# Designing a minibinder against CheW

The target is the chemotaxis protein CheW from Desulfosarcina.

Target sequence: MKPTNSAKHAAFSEYATFYLKDALCGIALDAIQEINKPSDLTIVPQAPDYVMGIVNLRGKIVTVIDTGKRLGLNPIDAGEKMRTIIVNDGDESVGLMVDQIANVIKIEPDGTEAPPANIGKVPGRCFDAVYKTEDRLVGLLSLDSLVQR

Starting binder: LERFSEAQVEEIKQHIRKFFKRMGVDDDDLKKILESFTEEFLIRLLKKDKDDDDDEKDFDDDDDD

Predicted structure:
Amino acid sequence: MKPTNSAKHAAFSEYATFYLKDALCGIALDAIQEINKPSDLTIVPQAPDYVMGIVNLRGKIVTVIDTGKRLGLNPIDAGEKMRTIIVNDGDESVGLMVDQIANVIKIEPDGTEAPPANIGKVPGRCFDAVYKTEDRLVGLLSLDSLVQR
Amino acid sequence: LERFSEAQVEEIKQHIRKFFKRMGVDDDDLKKILESFTEEFLIRLLKKDKDDDDDEKDFDDDDDD
């Protein structure tokens, strides 16, 4: 059984949010190592088309994926707002390229729900859960669900 | 240029292998991916670390060329 979450279980968890097309997505802030502007990636020939490449980040090899393509969506839009979220999962890191970073939000554990059929044009099955704010849904993702799909 | 020991190469390949297996890449495709990790590919990959490092502990200092 996994260890119990630390002190955050008693109040709320913070999530970094970002856009994939018109869907607002979130990933746990404590899973994030850093958020970078796009850098030169080393292309991995014959990798799946959602793999943008790999980068050597201070001696650590990080695979960078197009988060939209990984979820079966259109590719993210290359632009000045594009960012790479470096996410830790144990001893591994992965870079998630996203269209644009948005705000950090606080998510109360009992406020999460099963995903609806869609969030915007993004199928709800892409997300582990959703969190409803006043005027939008935030699709919650974890690195584990992204890599094990 | 002793830039990549066999151990470093295997560590990189094992990391990539582990990651792509979790992503659902089958063994045949993964073998092809790992075969693309030529010495030139690895040299390019590992040379990029120097420019982003604020620590002065990197003795295997490779230039970007």
């Amino acid at each position: 059984m996994k260890p119990t979450n630390s002190a955050k279980h008693a109040a709320f968890s913070e999530y970094a949010t970002f856009y994939l097309k018109d869907a607002l997505c979130g990933i746990a802030l404590d899973a994030i190592q850093e958020i970078n502007k796009p850098s030169d990636l080393t292309i991995v020939p014959q990798a799946p088309d959602y793999v943008m490449g790999i980068v050597n980040l201070r001696g650590k090899i990080v695979t960078v994926i197009d988060t939209g393509k990984r979820l079966g969506l259109n590719p993210i839009d290359a632009g000045e707002k594009m960012r790479t979220i470096i996410v830790n999962d144990g001893d591994e890191s992965v870079g998630l390229m996203v269209d644009q970073i948005a705000n950090v939000i606080k998510i109360e554990p009992d406020g999460t729900e099963a995903p609806p059929a869609n969030i915007g044009k993004v199928p709800g099955r892409c997300f582990d859960a959703v969190y409803k704010t006043e005027d939008r849904l935030v699709g919650l993702l974890s690195l584990d669900s992204l890599v094990q799909r | 240029l002793e830039r990549f020991s066999e151990a470093q190469v295997e560590e990189i390949k094992q990391h990539i292998r582990k990651f792509f297996k979790r992503m659902g890449v089958d063994d045949d495709d993964l073998k092809k991916i790992l075969e693309s990790f030529t010495e030139e590919f690895l040299i390019r990959l590992l040379k990029k670390d120097k420019d982003d490092d604020d620590d002065e502990k990197d003795f295997d200092d490779d230039d970007d060329d």

Structures and binding outcomes here all come from computation, with no experimental measurement behind them.

## Candidate 1: R22W, I33F, D49E

Problem: The template, meaning the best design so far, is the starting binder. How does it respond to R22W, I33F and D49E?

Solution: The candidate is predicted to bind worse and is dropped. In the template, R22 forms salt bridges from helix 1 to target D89, E92 and D144, I33 rests on target Q46 and A47, and D49 meets target N56 and R58. Tryptophan cannot pair with acids, a plausible cost, but the new complex is too uncertain to assign blame.

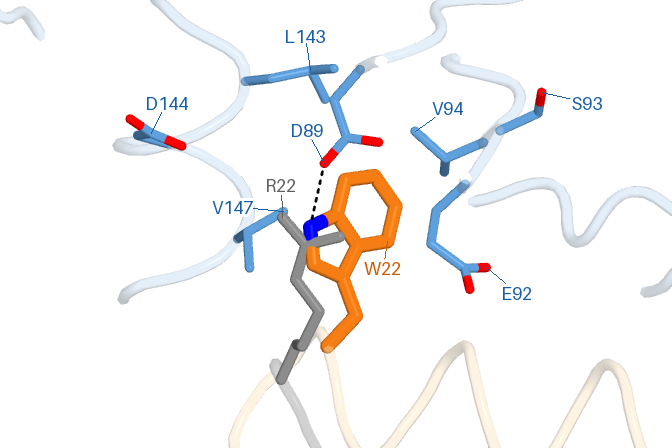
R22W near target D89, E92 and D144, with the old side chain gray, the new one orange and target residues blue. In every panel, a dashed line is a polar contact in that particular model; only those that persist from model to model count as bonds in the text.

## Candidate 2: I16V, K18R, R22K

Problem: What do the conservative helix 1 edits I16V, K18R and R22K do?

Solution: They are expected to help, and this becomes the template. R18 preserves the salt bridge to target E92. K22 keeps only D89 among its acidic partners but adds packing on target Q148 and a backbone hydrogen bond to R149. The shorter V16 merely grazes target I54. Both positive charges survive beside the target's acids, though no single edit can take the credit.

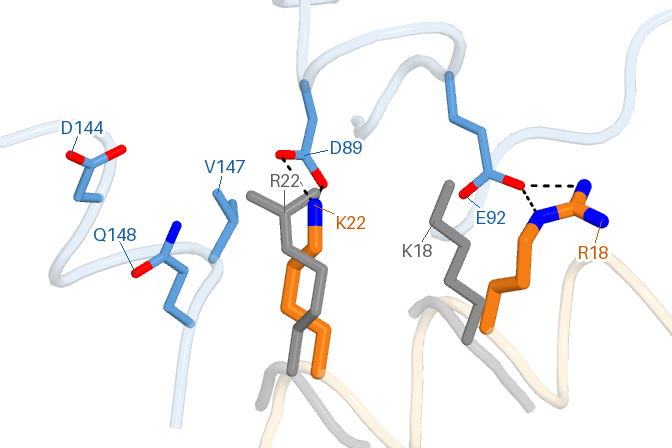
R22K and K18R near target D89, E92, D144, V147 and Q148.

## Candidate 3: F41Y

Problem: Does adding a hydroxyl in helix 3, through F41Y, matter?

Solution: Predicted binding improves, and Y41 is carried forward. Phenylalanine lay against target T42, V44 and I54, whereas tyrosine lies on P45 and hydrogen-bonds to the backbone of I43. A ring with a polar tip seems to suit this target loop, offering both packing and a partner for its backbone. The binder's first residues also gain contacts with target V55, N56 and R58.

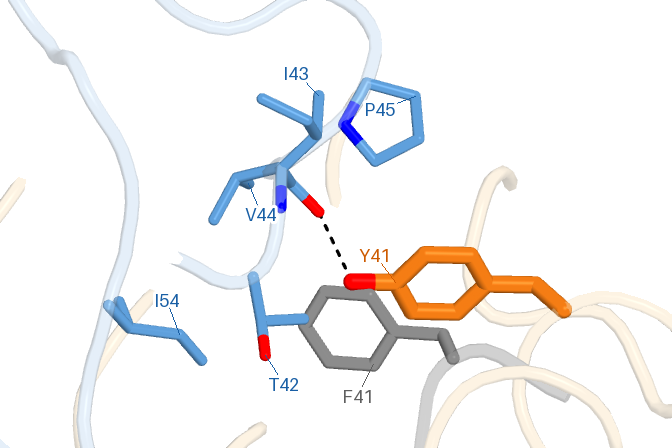
F41Y beside target T42, I43, V44, P45 and I54.

## Candidate 4: E2P, F4Y, K32E

Problem: How does the template take E2P, F4Y and K32E?

Solution: This candidate is predicted to bind far worse, so the template stays. E2 had a backbone hydrogen bond to target N56, and F4 covered target I54, V55, N56 and I61. Neither replacement holds a contact, and the binder shifts. Proline lacks a backbone NH and restricts the chain, which may contribute. Position 32 only brushes target Q46 with either charge.

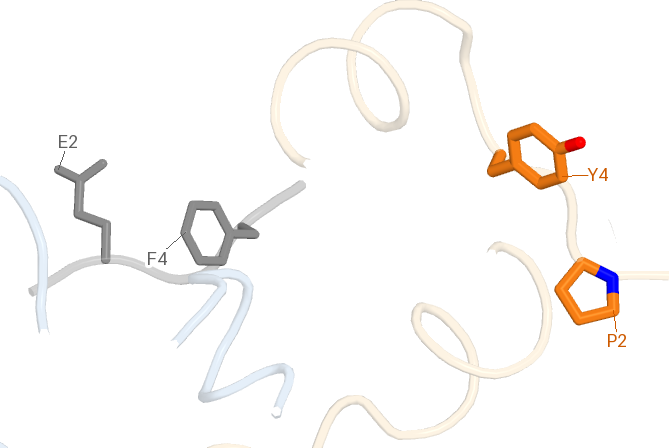
F4Y and E2P, with the old binder laid onto the new pose and no target residue close enough to draw.

## Candidate 5: E2D, F19W, F20W

Problem: What happens when E2D accompanies the larger helix 1 rings of F19W and F20W?

Solution: The set is expected to hurt badly and is rejected. W19 trades target T63 for a wider patch including E92 and V147, while W20 adds target I54 and T63 to its packing partners. However, the binder moves, and its N-terminal loop, D2 included, loses contacts with the target strand around N56. The bulky rings may force a poorer overall fit despite touching more.

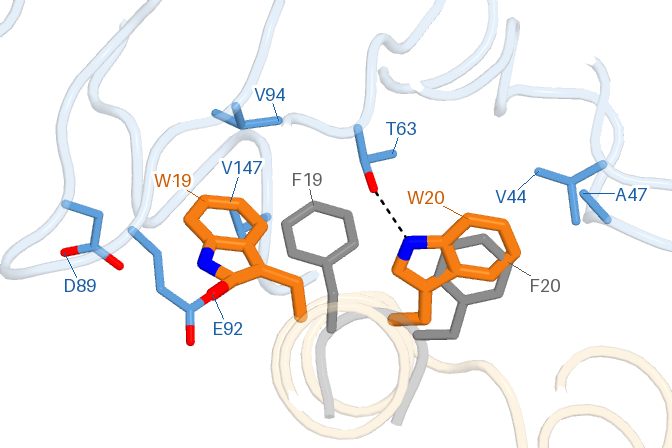
F20W and F19W among target V44, A47, T63, E92 and V94.

## Candidate 6: Q8H, M23L, K32R

Problem: Where do Q8H, M23L and K32R leave the design?

Solution: Predicted binding is about the same, and the template is retained. H8 loses glutamine's hydrogen bond to target N56, and R32 remains at the fringe of target Q46. Like methionine, L23 packs against target Y50 and V147, suggesting that another hydrophobic side chain of similar size can serve here.

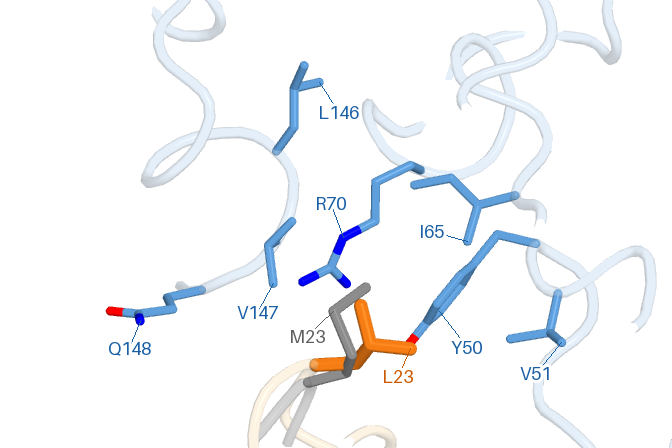
M23L near target Y50, I65, R70 and V147.

## Candidate 7: L1M, E2M, V25A

Problem: What follows from the loop edits L1M, E2M and V25A?

Solution: The result is predicted to bind worse and is set aside. M1 gives up leucine's packing on target S39, V55 and L57. M2 touches target N56 without the former backbone hydrogen bond, and A25 no longer reaches target P48. Any of these losses could contribute.

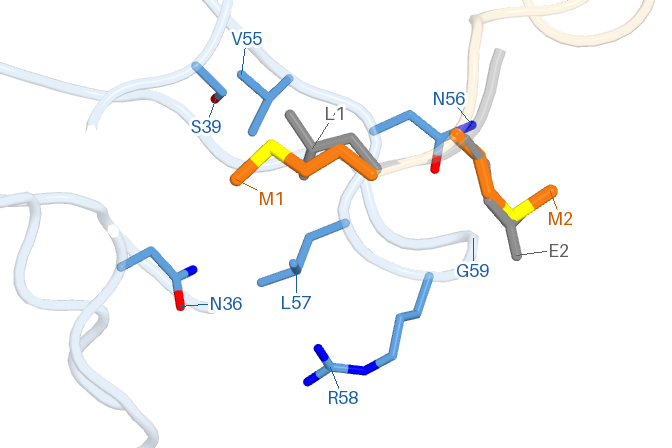
L1M and E2M near target S39, V55, N56, L57 and R58.

## Candidate 8: H15W, F37E, Y41D

Problem: How do H15W, F37E and Y41D change the picture?

Solution: They are expected to hurt severely, and none is kept. H15 had hydrogen-bonded to target T63, while F37 and Y41 covered target V44 and P45. No reliable arrangement emerges for the edited binder. Acids are probably poor substitutes for rings on that nonpolar surface, and tryptophan may crowd the histidine's site.

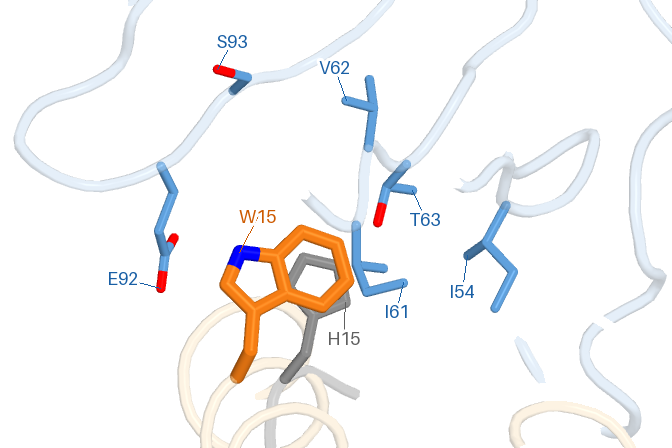
H15W near target I61, V62, T63 and E92.

## Candidate 9: L1F, F4Y, L45I, K48R

Problem: What is the effect of combining L1F, F4Y, L45I and K48R?

Solution: Predicted binding weakens, leaving the template in place. The binder shifts, with F1 and Y4 losing their hold on the target around V55, and R48 giving up a hydrogen bond to the backbone of target L41. I45 adds contacts with target I54 and N56, and H15 gains backbone partners, but these apparently do not compensate.

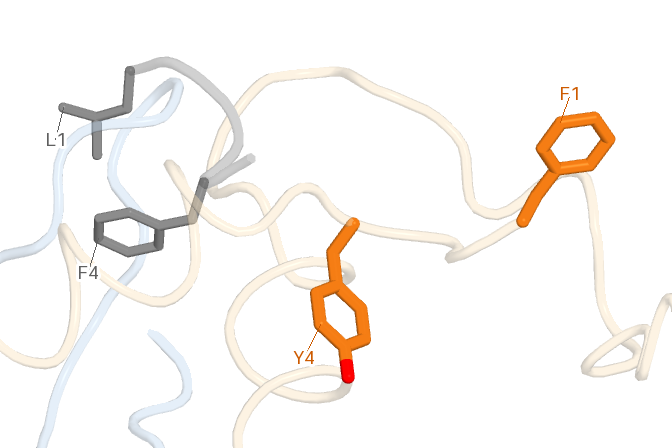
F4Y and L1F, with the old binder superposed on the new pose and no target residue near enough to show.

## Candidate 10: F4Y, F19V, D55A

Problem: How does F4Y fare alongside F19V and D55A?

Solution: This combination is predicted to bind better and becomes the template. The N-terminal loop again lets go as the binder shifts, so that loss is evidently affordable. V19 keeps target T63 and V94 and adds E92, while H15 gains hydrogen bonds to the backbone of target I61 and T63. The smaller valine may let helix 1 settle against these strands, although H15 made the same gains in candidate 9 without it. Binder position 55, in helix 4, has no lasting contact before or after.

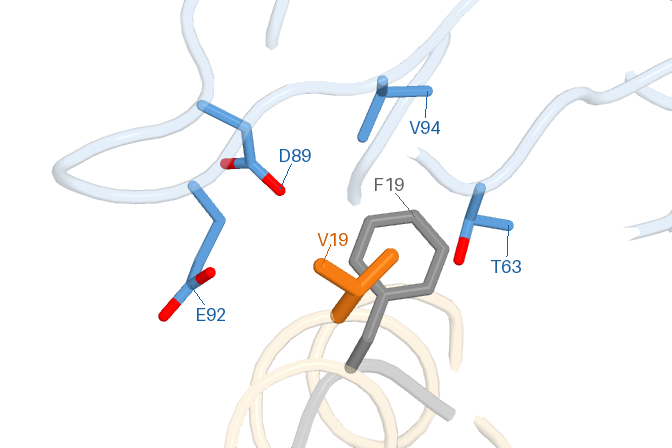
F19V beside target T63, D89, E92 and V94.

## Candidate 11: V16A, V19I, I33V, L46R

Problem: What comes of V16A, V19I, I33V and L46R?

Solution: The candidate is predicted to bind much worse and is discarded. I19 keeps valine's partners, but A16 leaves target I54, V33 loses target A47, and R46 lacks the backbone hydrogen bond that L46 made to target N56. H15 also loses its bond to the backbone of target I61. Small losses across the interface may add up.

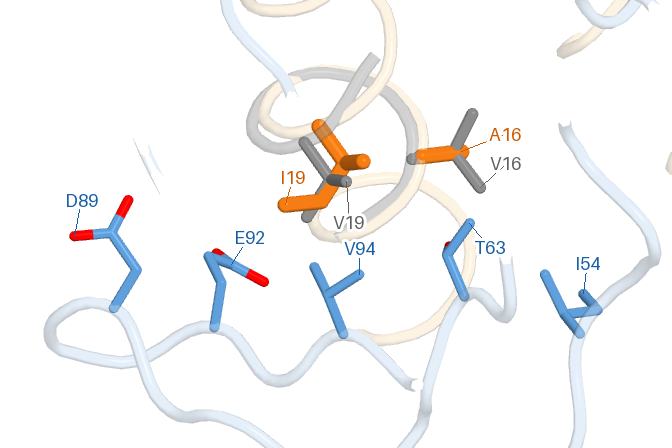
V19I and V16A near target I54, T63, E92 and V94.

## Candidate 12: E40D

Problem: Does shortening an acid in helix 3, with E40D, make a difference?

Solution: Expected binding is essentially unchanged, and the template keeps E40. Neither side chain has a lasting contact with the target and the charge is the same, which likely explains the indifference.

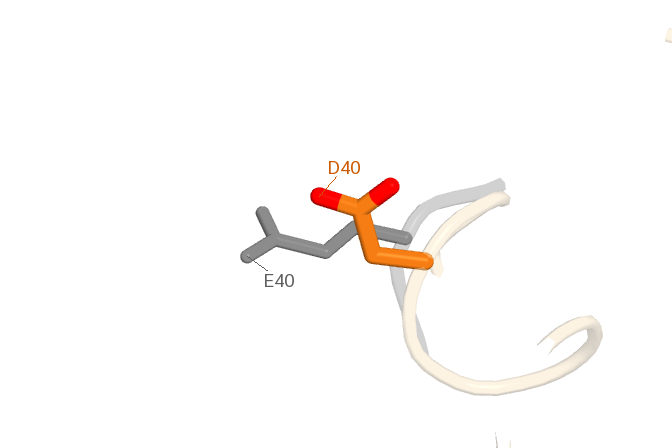
E40D, with no target residue close enough to draw.

## Candidate 13: I33T, L45A, D64N

Problem: How does the binder handle I33T, L45A and D64N?

Solution: These edits are expected to hurt and are not adopted. In helix 2, T33 exchanges packing on target Q46 and A47 for a hydrogen bond to the Q46 backbone. A45 falls short of target I54, and position 64 remains out of contact. The new polar bond may not repay the lost hydrophobic cover.

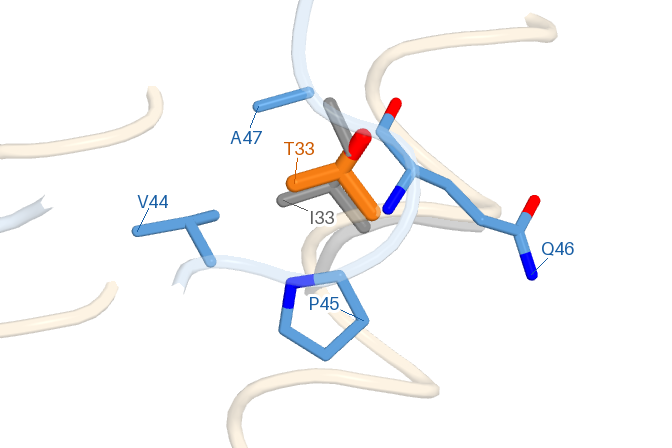
I33T beside target V44, P45, Q46 and A47.

## Candidate 14: V16W, K22I, R44S, L45I

Problem: What do V16W, K22I, R44S and L45I do together?

Solution: Predicted binding falls sharply, and the template stands. Previously V16 and L45 lay by target I54, R44 skimmed target T42, and K22 paired with target D89. The new contacts cannot be modelled with confidence. Losing the salt bridge and forcing a tryptophan into valine's space are both possible causes.

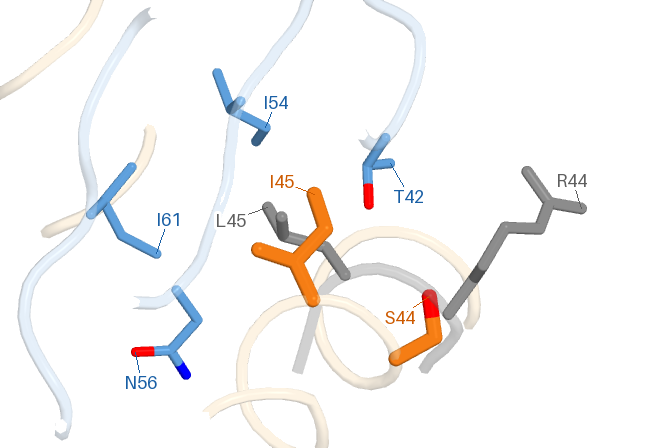
L45I and R44S near target T42, I54, N56 and I61.

## Candidate 15: H15I, R18H, M23R

Problem: How does helix 1 respond to H15I, R18H and M23R?

Solution: The design is predicted to bind far worse and is dropped. Its placement is uncertain, so only chemistry offers clues. Isoleucine cannot reproduce H15's side-chain hydrogen bonds around target T63 and E92. A mostly neutral histidine is a weak substitute for R18 opposite target E92, and R23 would bring positive charge near target R70.

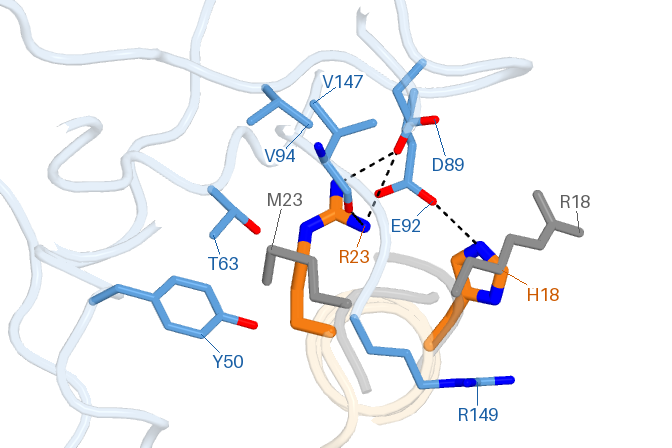
M23R and R18H near target Y50, R70, D89, E92 and V147.

## Candidate 16: S36I

Problem: What does the larger, nonpolar side chain of S36I bring to helix 2?

Solution: It is expected to hurt, so serine stays. I36 retains target P45 and adds Q46, yet binder L46 loses its backbone hydrogen bond to target N56. Extra bulk here may disturb the seating of neighboring helix 3.

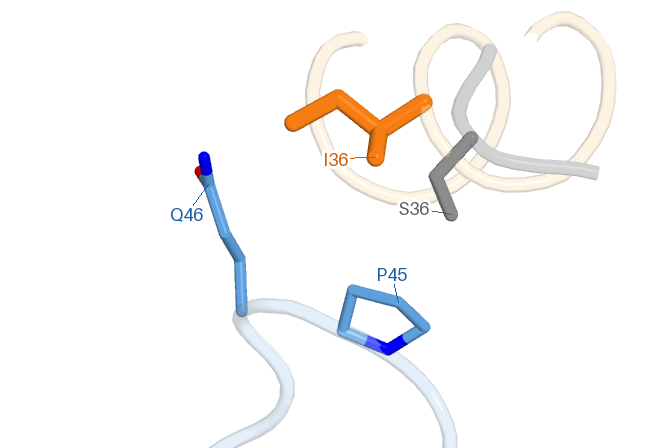
S36I beside target P45 and Q46.

## Candidate 17: F20M, K22F, I33M, L46F

Problem: What results from F20M, K22F, I33M and L46F?

Solution: Much worse binding is predicted, and the edits are rejected. F20 spanned target V44, A47, V51 and T63, whereas M20 holds only V51. F22 touches target V147 but forfeits the D89 salt bridge. M33 swaps target Q46 for V44, and F46 meets target N56 without the backbone bond. Nonpolar contact alone seems unable to replace a fitted ring and specific polar pairings.

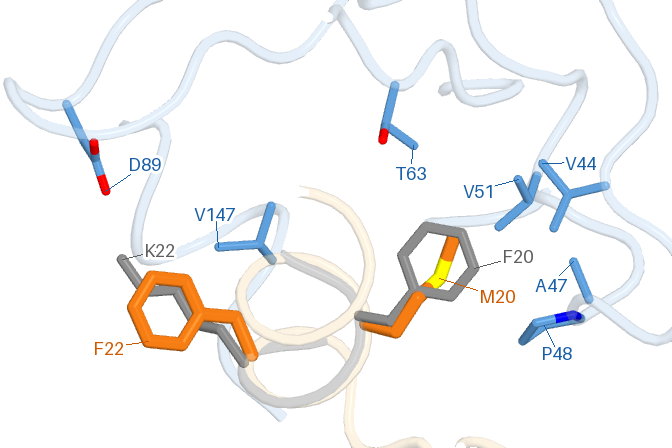
K22F and F20M near target V44, A47, V51, T63, D89 and V147.

## Candidate 18: M23E

Problem: What happens when M23E places an acid near target R70?

Solution: The edit is expected to hurt greatly, and methionine remains. E23 does form a salt bridge with R70 and a hydrogen bond to target Y50, but it loses target I65, and binder K22 loses its backbone bond to target R149. Burying a charge between Y50 and V147 probably costs more than the pairing returns, which fits leucine being tolerated earlier.

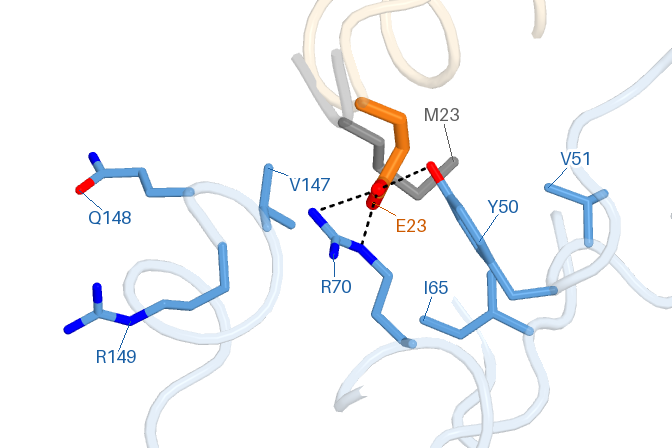
M23E among target Y50, I65, R70 and V147.

## Candidate 19: L1S, E11P, K32E, D60E

Problem: What do L1S, E11P, K32E and D60E achieve?

Solution: The candidate is predicted to bind better and becomes the template. Positions 1 and 60 have no lasting target contact before or after, P11 loses a faint touch on target G59, and E32 still only brushes target Q46. The contacts do not explain this gain.

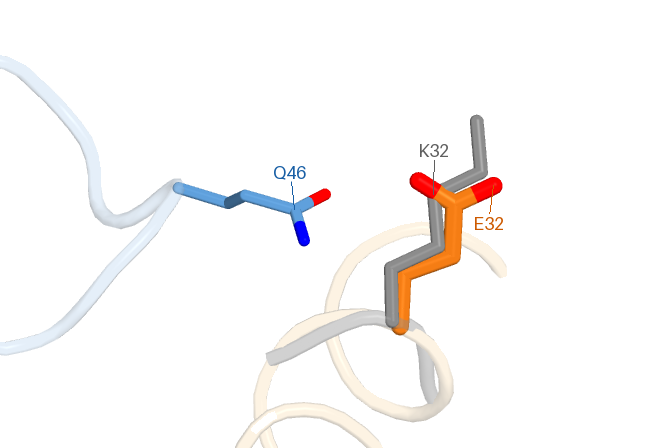
K32E beside target Q46.

## The resulting design

Candidate 19 is the overall best, carrying the edits of candidates 2, 3, 10 and 19. It has a confidently modelled interface and is predicted to bind far better than the start.

Final binder: SERYSEAQVEPIKQHVRRVFKKMGVDDDDLKEILESFTEEYLIRLLKKDKDDDDAEKDFEDDDDD

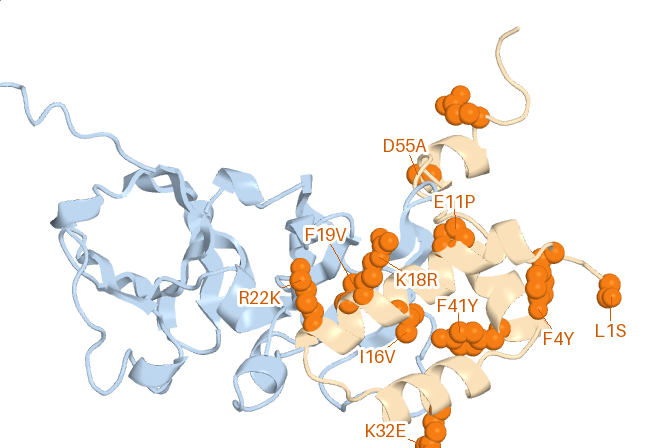
The final complex, with the target pale blue, the binder pale orange and side chains that differ from the start as orange spheres.

## What this target wants

The predictions favor an interface centered on helix 1. Binder H15 hydrogen-bonds to target I61, T63 and E92, and positive side chains at 18 and 22 face target E92 and D89. Between them, a compact valine suits position 19. F20 covers target V44, A47, V51 and T63, while position 23 prefers methionine or leucine against target Y50 and V147.

Along the target loop from T42 to P48, they favor hydrophobic V25, I33 and F37 on the binder, a small serine at 36, and a tyrosine at 41 that bonds to the backbone of target I43. Binder L45, L46 and D49 add backbone hydrogen bonds to target N56.

The clearest things to avoid are an acid at 23 and isoleucine's bulk at 36, each tested alone. Grouped edits also argue, less firmly, against tryptophans in helix 1, losing the charge at 22, acids at 37 and 41, and shrinking side chains at 33 and 45. An added contact is not enough: the predictions favor side chains that fit without disturbing the rest of the interface.